The target was an SMI1/KNR4 family protein from Verrucomicrobiaceae.

Target sequence: MMNAGRFVSLWNDLVKQVRIQAEAAGVPEVADDLQLVKAPQSLLLNPLFLPDAARFLVEAGLPGGCAPFLTFEAIAQGPISLTQLLDDDEVIPTELSRLESFFVLGSDNYGDSLCLDASRGGAIVCLNHEDRFQTSQFVASSVATLAEALLLINTKVPYSEFIRQLSLVDSPAANESAYLPVGANLPG

Starting binder sequence: KLTRRERAQERNRRGKPVGKVKFPPDFPQDAIDEFKARVDRGENRAAAFLDLMARYDAWEAAQ

Backbone model:
Amino acid sequence: MMNAGRFVSLWNDLVKQVRIQAEAAGVPEVADDLQLVKAPQSLLLNPLFLPDAARFLVEAGLPGGCAPFLTFEAIAQGPISLTQLLDDDEVIPTELSRLESFFVLGSDNYGDSLCLDASRGGAIVCLNHEDRFQTSQFVASSVATLAEALLLINTKVPYSEFIRQLSLVDSPAANESAYLPVGANLPG
Amino acid sequence: KLTRRERAQERNRRGKPVGKVKFPPDFPQDAIDEFKARVDRGENRAAAFLDLMARYDAWEAAQ
Repeated sequence: MMNAGRFVSLWNDLVKQVRIQAEAAGVPEVADDLQLVKAPQSLLLNPLFLPDAARFLVEAGLPGGCAPFLTFEAIAQGPISLTQLLDDDEVIPTELSRLESFFVLGSDNYGDSLCLDASRGGAIVCLNHEDRFQTSQFVASSVATLAEALLLINTKVPYSEFIRQLSLVDSPAANESAYLPVGANLPG
Repeated sequence: KLTRRERAQERNRRGKPVGKVKFPPDFPQDAIDEFKARVDRGENRAAAFLDLMARYDAWEAAQ
């Protein structure tokens, strides 16, 4: 499983390389979007948040914006329960107790929320905003394996090698119909 | 009037504008156009630029 310190080192190497190209292309600001965003230290004291995931988010964080079409800037304010973001008419009332276990890490460009599911060992899922979060798609087994997948995607490892390497650390996440493989294989 | 969730989605969007990109004159313009189109429709500009970089690297290696 990806170590927090190793992830930070490898991700910052990526940012440095992108910054060189972005500066040469006249758009240096795009490299700033890739910078890691860390959760506040207070997350370590939250009894409802899984300790290993909290340590990873505090020590390493996740990229502010990255391929494939993801943003994780929300973790800077502390990952909050999905229900804390919703107005009463955005959720079916009988679903409130279930949704309270989902902590928002980020979102995709369709507006769907990527959440840590505290009730299932910290698996990462994408919740569909159009059906009031009743359906979900599996993303990764943990925040650490999510980070490893993002590193492979964003360093542009060839798709077959991305699948192969991800399958060694998070086999369900590497299924070609799963969220990240589908997103990494989209044209453009 | 936007709901709380819709306002959160607007804050999380990565459709920040990007300036004029600079590449060699013979680099395919359709790659640059695609990048700008992705940013214009609200895609994360860092993610779009990473894809543009990959196309540039492949193009440069084929020269």

Nothing was measured in a laboratory: a model predicted every structure, and its score decided every outcome.

The first mutant combined the binder substitutions R5K, V21Y and F49W, and computed binding went down sharply. In the starting design, F49 on the binder's second helix lay against a mostly nonpolar patch formed by target V18, Q21, A22, A25, V27 and V30. Among the binder's loop residues, V21 grazed the same patch, while R5 formed a salt bridge with target E90 and touched target H129. The model could not place the mutant reliably. Tryptophan may have been too large for the patch, but the three effects could not be separated.

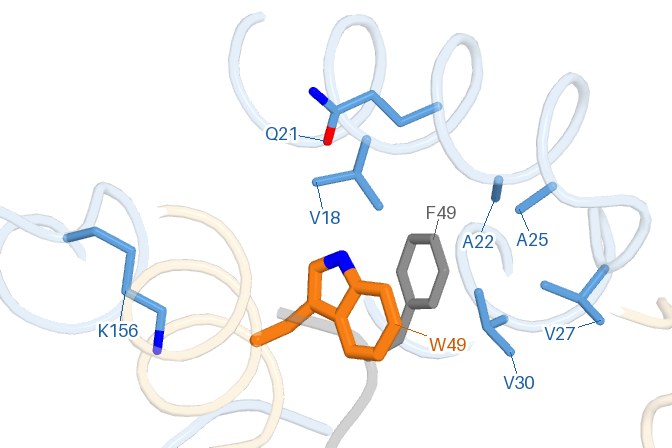
F49W laid onto the earlier pose, with the old side chain gray, the new one orange, and target V18, Q21, A22, A25, V27, V30 and K156 blue. The close-ups each come from a single predicted structure, whose polar contacts are dashed; a bond that most other predictions lack is treated as absent in the text.

K22Y, also made in the starting design, greatly reduced predicted binding. Loop residue K22 had rested against target A25, and their backbones shared a hydrogen bond. With tyrosine, no dependable binding arrangement emerged. A backbone bond does not require a particular side chain, so the ring may have acted indirectly, by crowding the target or reshaping the loop.

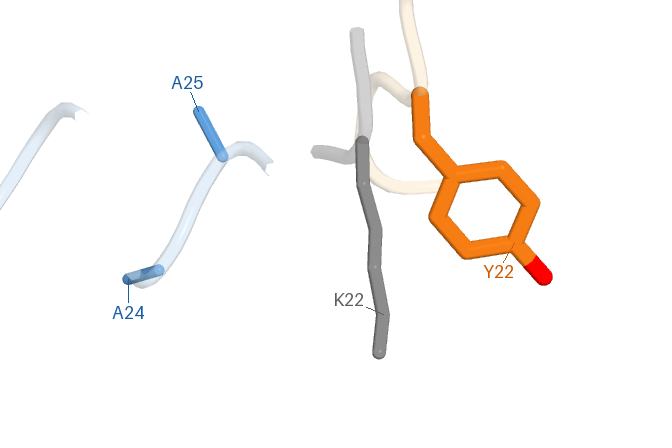
K22Y laid onto the earlier pose, beside target A24 and A25.

The K16Y mutant was far less likely to bind, by the model. K16 sat in a binder loop without any lasting contact with the target, and the mutant's placement was uncertain, so the contacts did not explain the loss.

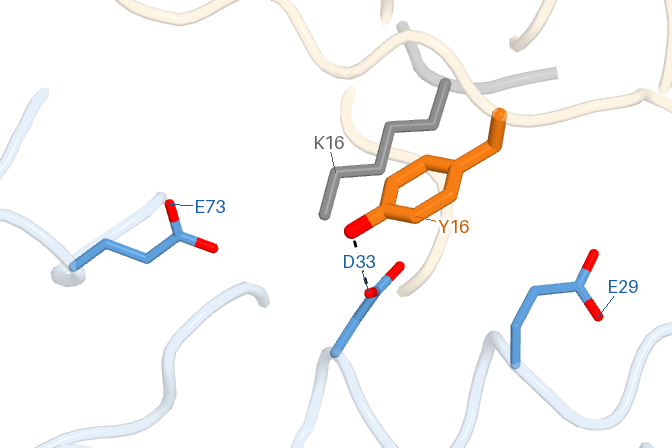
K16Y with target E29, D33 and E73.

K22V was predicted to be strongly deleterious. The model again failed to settle on a complex, leaving the backbone bond to target A25 in doubt. Both a large aromatic residue and a small branched one had now fared badly here, so bulk alone was an unlikely cause. Lysine's charge or flexibility may have helped this loop meet the target.

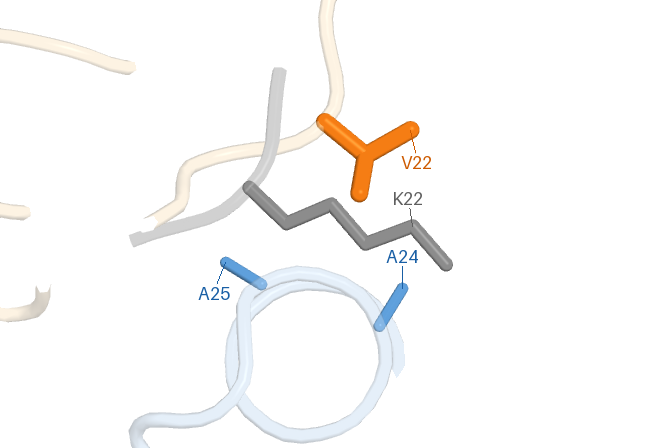
K22V next to target A24 and A25.

With M53V, in the second helix, predicted binding was essentially unchanged. Valine touched target Q21 just as methionine had, and binder A47 picked up a contact with target C66. A shorter nonpolar side chain apparently sufficed but offered no advantage, and the starting sequence remained the best design so far.

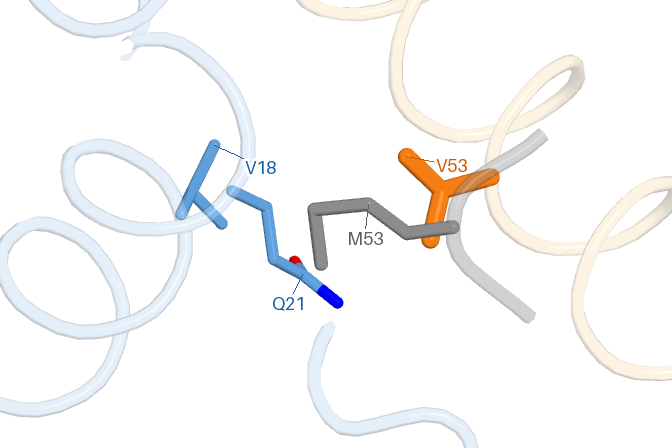
M53V with target V18 and Q21.

N44P, in the loop just before the second helix, was predicted to be beneficial. Asparagine had touched only target G65, whereas proline also reached target F69 and T71. Its nonpolar ring probably suited this target loop, and its restricted backbone may have steadied the start of the binder's helix. Elsewhere, binder K16 took over the salt bridge to target E73 from binder R14, the backbone of binder G19 gained a hydrogen bond to target E29, and binder R38 lost contact with target F69. N44P was carried forward.

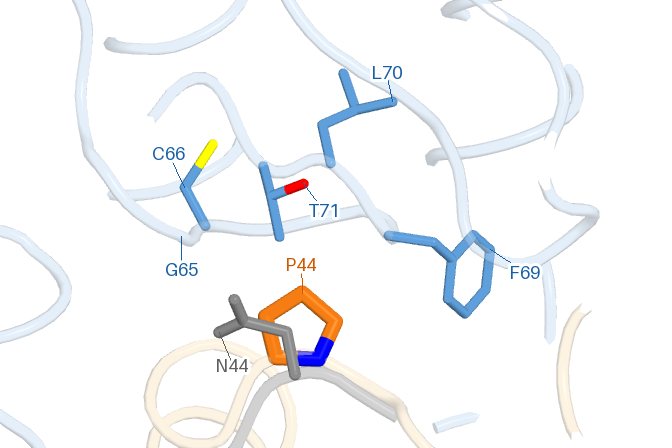
N44P among target G65, C66, F69, L70 and T71.

When R5M was added to the N44P design, computed binding fell steeply. In that design, loop residue R5 lay against target Y110 and no longer paired with target E90. The methionine mutant had no reliable placement. Methionine retains much of arginine's length but none of its charge, which suggested that the charged end mattered even without a steady salt bridge, perhaps through attraction to nearby acidic target residues.

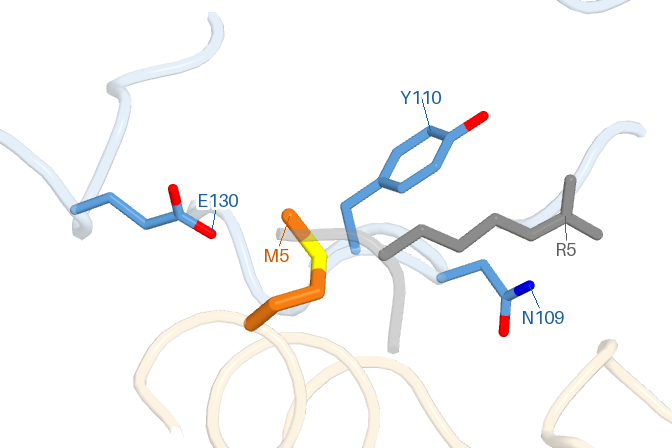
R5M laid onto the earlier pose, near target N109, Y110 and E130.

A mutant carrying Q9F, R11D and D51P was far inferior by the score to the best design so far. In the binder's N-terminal loop, Q9 had only brushed target N109, and R11 had no consistent partner. D51, in the second helix, had formed a salt bridge with target K156. The new contacts could not be determined. Proline at 51 removed that negative charge and probably distorted the helix, making it a plausible cause, although either loop substitution could have contributed.

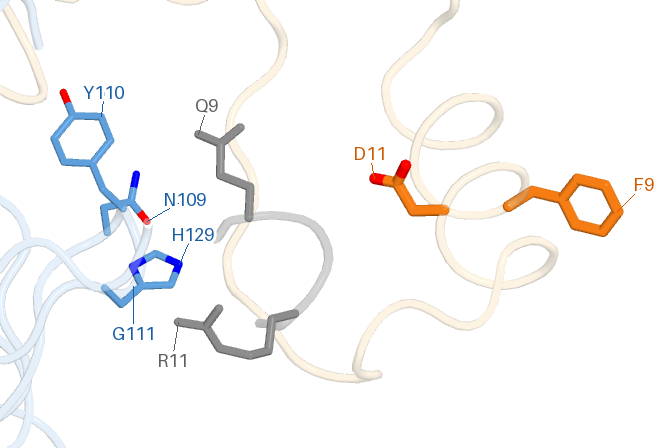
Q9F and R11D laid onto the earlier pose, with target N109, Y110, G111 and H129.

T3S, Q9R and L50Q together improved predicted binding. On the second helix, L50 had simply rested against target N154. Glutamine formed a hydrogen bond to that residue's backbone while lying against target V18 and K156, so its polar tip seemed to satisfy a group that leucine's side chain could not. In the binder's loop, R9 reached target Y110 and G111, and S3 lightly touched target D87 and E90, where T3 had made no steady contact.

Nearby, binder P44 added a contact with target C66, and the backbones of binder R45 and A46 gained hydrogen bonds to target D33 and V30, respectively, while binder F49 lost touch with target V18. No single substitution could be given the credit, and all three joined N44P in the best design so far.

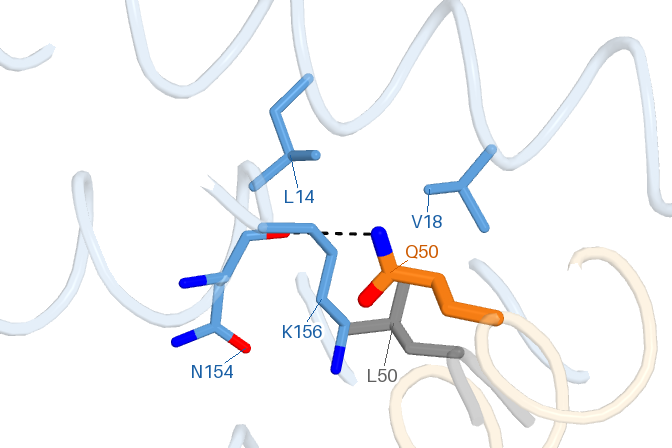
L50Q with target L14, V18, N154 and K156.

R45L, Q50L and M53L placed three leucines in the second helix, and predicted binding was greatly reduced. R45 had formed a salt bridge with target D33 and a hydrogen bond to the backbone of target E29. Q50 had bonded to the backbone of target N154, and M53 had touched target Q21. The model found no convincing complex for the mutant. Leucine's side chain can form neither salt bridges nor hydrogen bonds, so the losses at 45 and 50 seemed likelier causes than the mild change at 53, where valine had been tolerated.

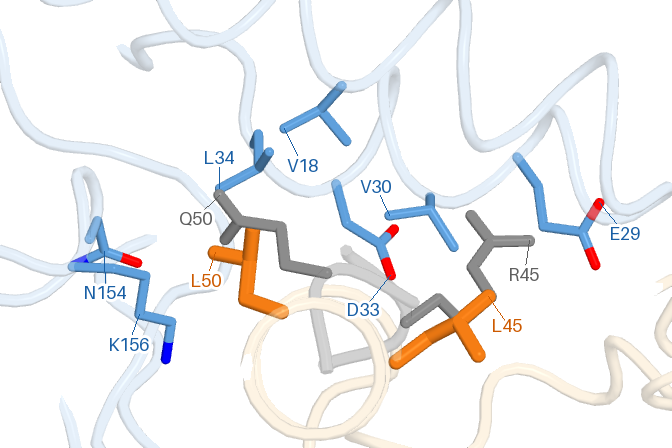
R45L and Q50L with target V18, E29, V30, D33, L34, N154 and K156.

R13F was predicted to be neutral. Arginine at this loop position had donated a hydrogen bond to the backbone of target N109. Phenylalanine instead lay across target T71, S107, D108 and N109, and the backbone of binder R4 gained a hydrogen bond to target D87. Broader packing appeared to make up for the lost polar bond without surpassing it, and the substitution was not kept.

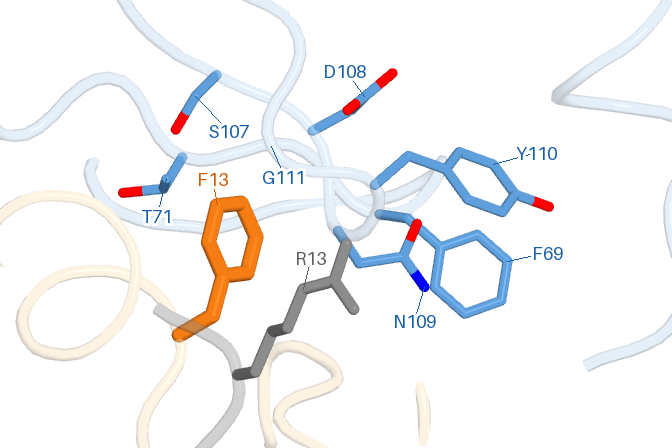
R13F with target F69, T71, S107, D108, N109, Y110 and G111.

With A8P, in the N-terminal loop, computed binding went up. Alanine had made no steady contact, and proline only skimmed target Y110, so direct packing explained little. However, the binder shifted on the target, and binder R4 gained both packing and hydrogen bonds with target Y110 and Y179. Proline may have held the loop in a shape that presented its neighbors better, which is one way for a residue to help while hardly touching the target. A8P became part of the best design so far.

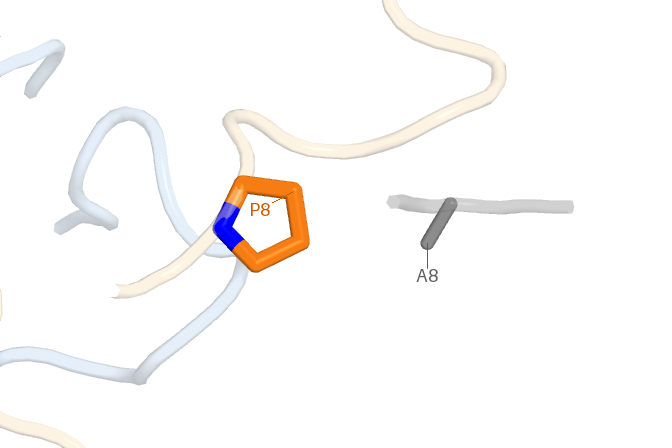
A8P with the old binder laid onto the new pose and no target residue close enough to be drawn.

A47G made the design less likely to bind, by the model. In the second helix, A47 had rested against target A67, whereas glycine kept no steady contact. Binder P44 also lost target C66, and the backbone bond between binder A46 and target V30 disappeared, although binder V21 gained a contact with target V27. Glycine lacks alanine's methyl group and tends to destabilize helices, which could explain why the losses spread to its neighbors. Alanine was retained.

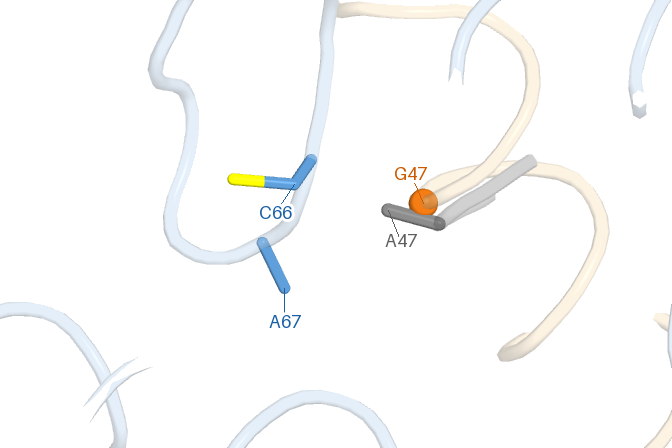
A47G beside target C66 and A67.

The R45A mutant was far inferior by the score. Arginine had stretched along target E29, V30 and D33, with hydrogen bonds to E29 and D33 and a salt bridge to the latter. Alanine kept only the contact with target V30, which binder V18 now touched as well. Farther away, binder R4 lost its hydrogen bond to target Y179, and binder R9 lost target N109 and Y110. This single substitution supported what the triple leucine mutant could only suggest: this acidic target helix appeared to favor a long, positively charged partner.

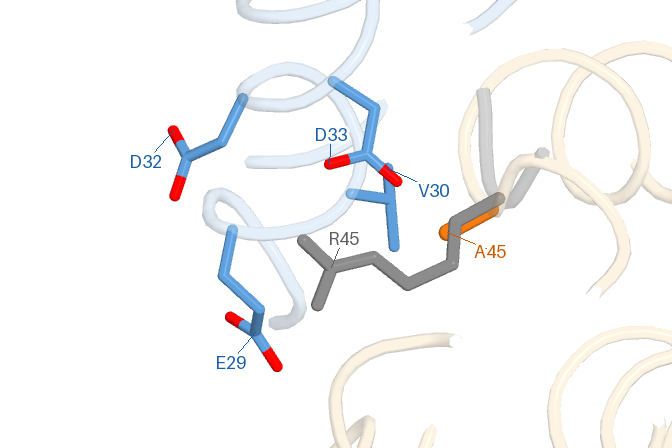
R45A with target E29, V30, D32 and D33.

K16P caused a large drop in computed binding. In the best design so far, this loop lysine formed salt bridges with target D33 and E73, and the proline mutant could not be placed with confidence. Losing the charge and constraining the backbone could both have hurt. Tyrosine had also fared badly here before those bridges appeared, so lysine may have had a wider role in loop shape or in attraction to the acidic surface.

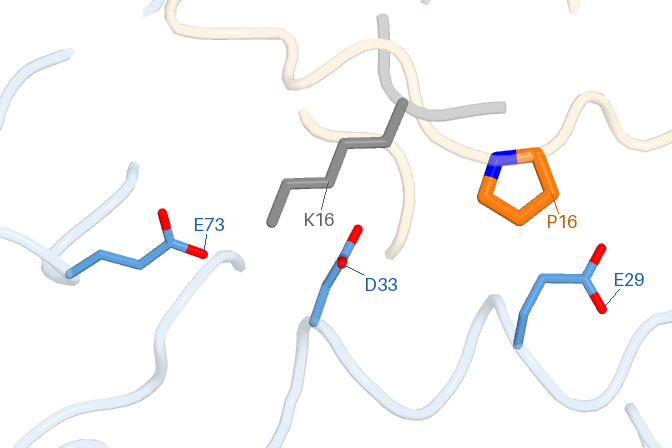
K16P laid onto the earlier pose, near target E29, D33 and E73.

A46M was predicted to be highly deleterious. Near the start of the second helix, A46 had nestled against target L34, close enough for its backbone to bond with that of target V30. No trustworthy arrangement was found with methionine. Such a close approach probably left no room for a long side chain, and the substitution was discarded.

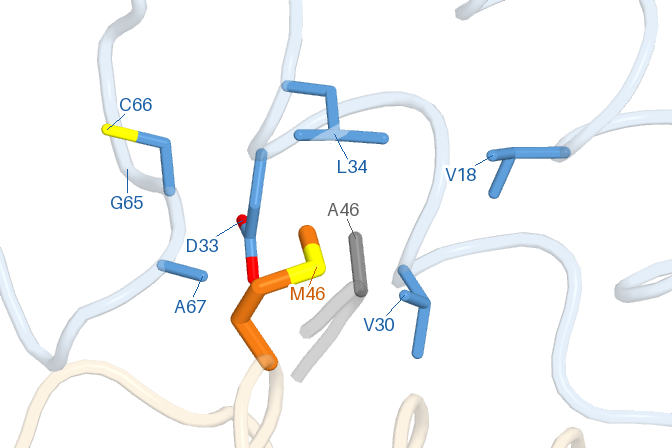
A46M among target V18, V30, D33, L34, G65, C66 and A67.

The best design overall carried T3S, A8P, Q9R, N44P and L50Q. Its predicted binding was greatly improved over the start, and its interface was modelled with confidence.

Final binder sequence: KLSRRERPRERNRRGKPVGKVKFPPDFPQDAIDEFKARVDRGEPRAAAFQDLMARYDAWEAAQ

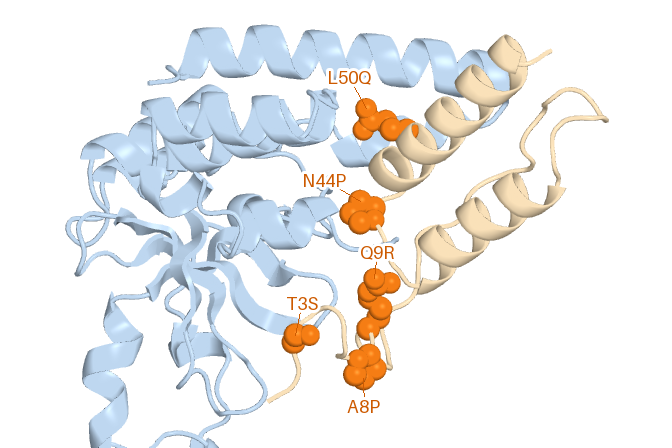
The whole final complex, with the target pale blue, the binder pale orange, and the side chains that differ from the start as orange spheres.

Against this target, the predictions favored an interface built around the binder's second helix. It was preceded by proline at 44, against target G65, C66 and F69, and had arginine at 45 to engage target E29 and D33. Alanines suited the close approach at 46 and 47, and phenylalanine at 49 covered the nonpolar patch around target A22, A25, V27 and V30. Glutamine at 50 and aspartate at 51 supplied polar partners for target N154 and K156, although positions 49 to 51 were never changed alone. In the binder's loops, the model favored proline at 8 and the native positive residues at 5, 16 and 22, while R4 and R9 met the target around Y110. Binder positions 13 and 53 each tolerated a replacement. The predictions argued against removing the positive charges at 5, 16, 22 and 45, adding bulk at 46, or using glycine at 47. They favored proline only at the loop sites where it displaced no salt bridge.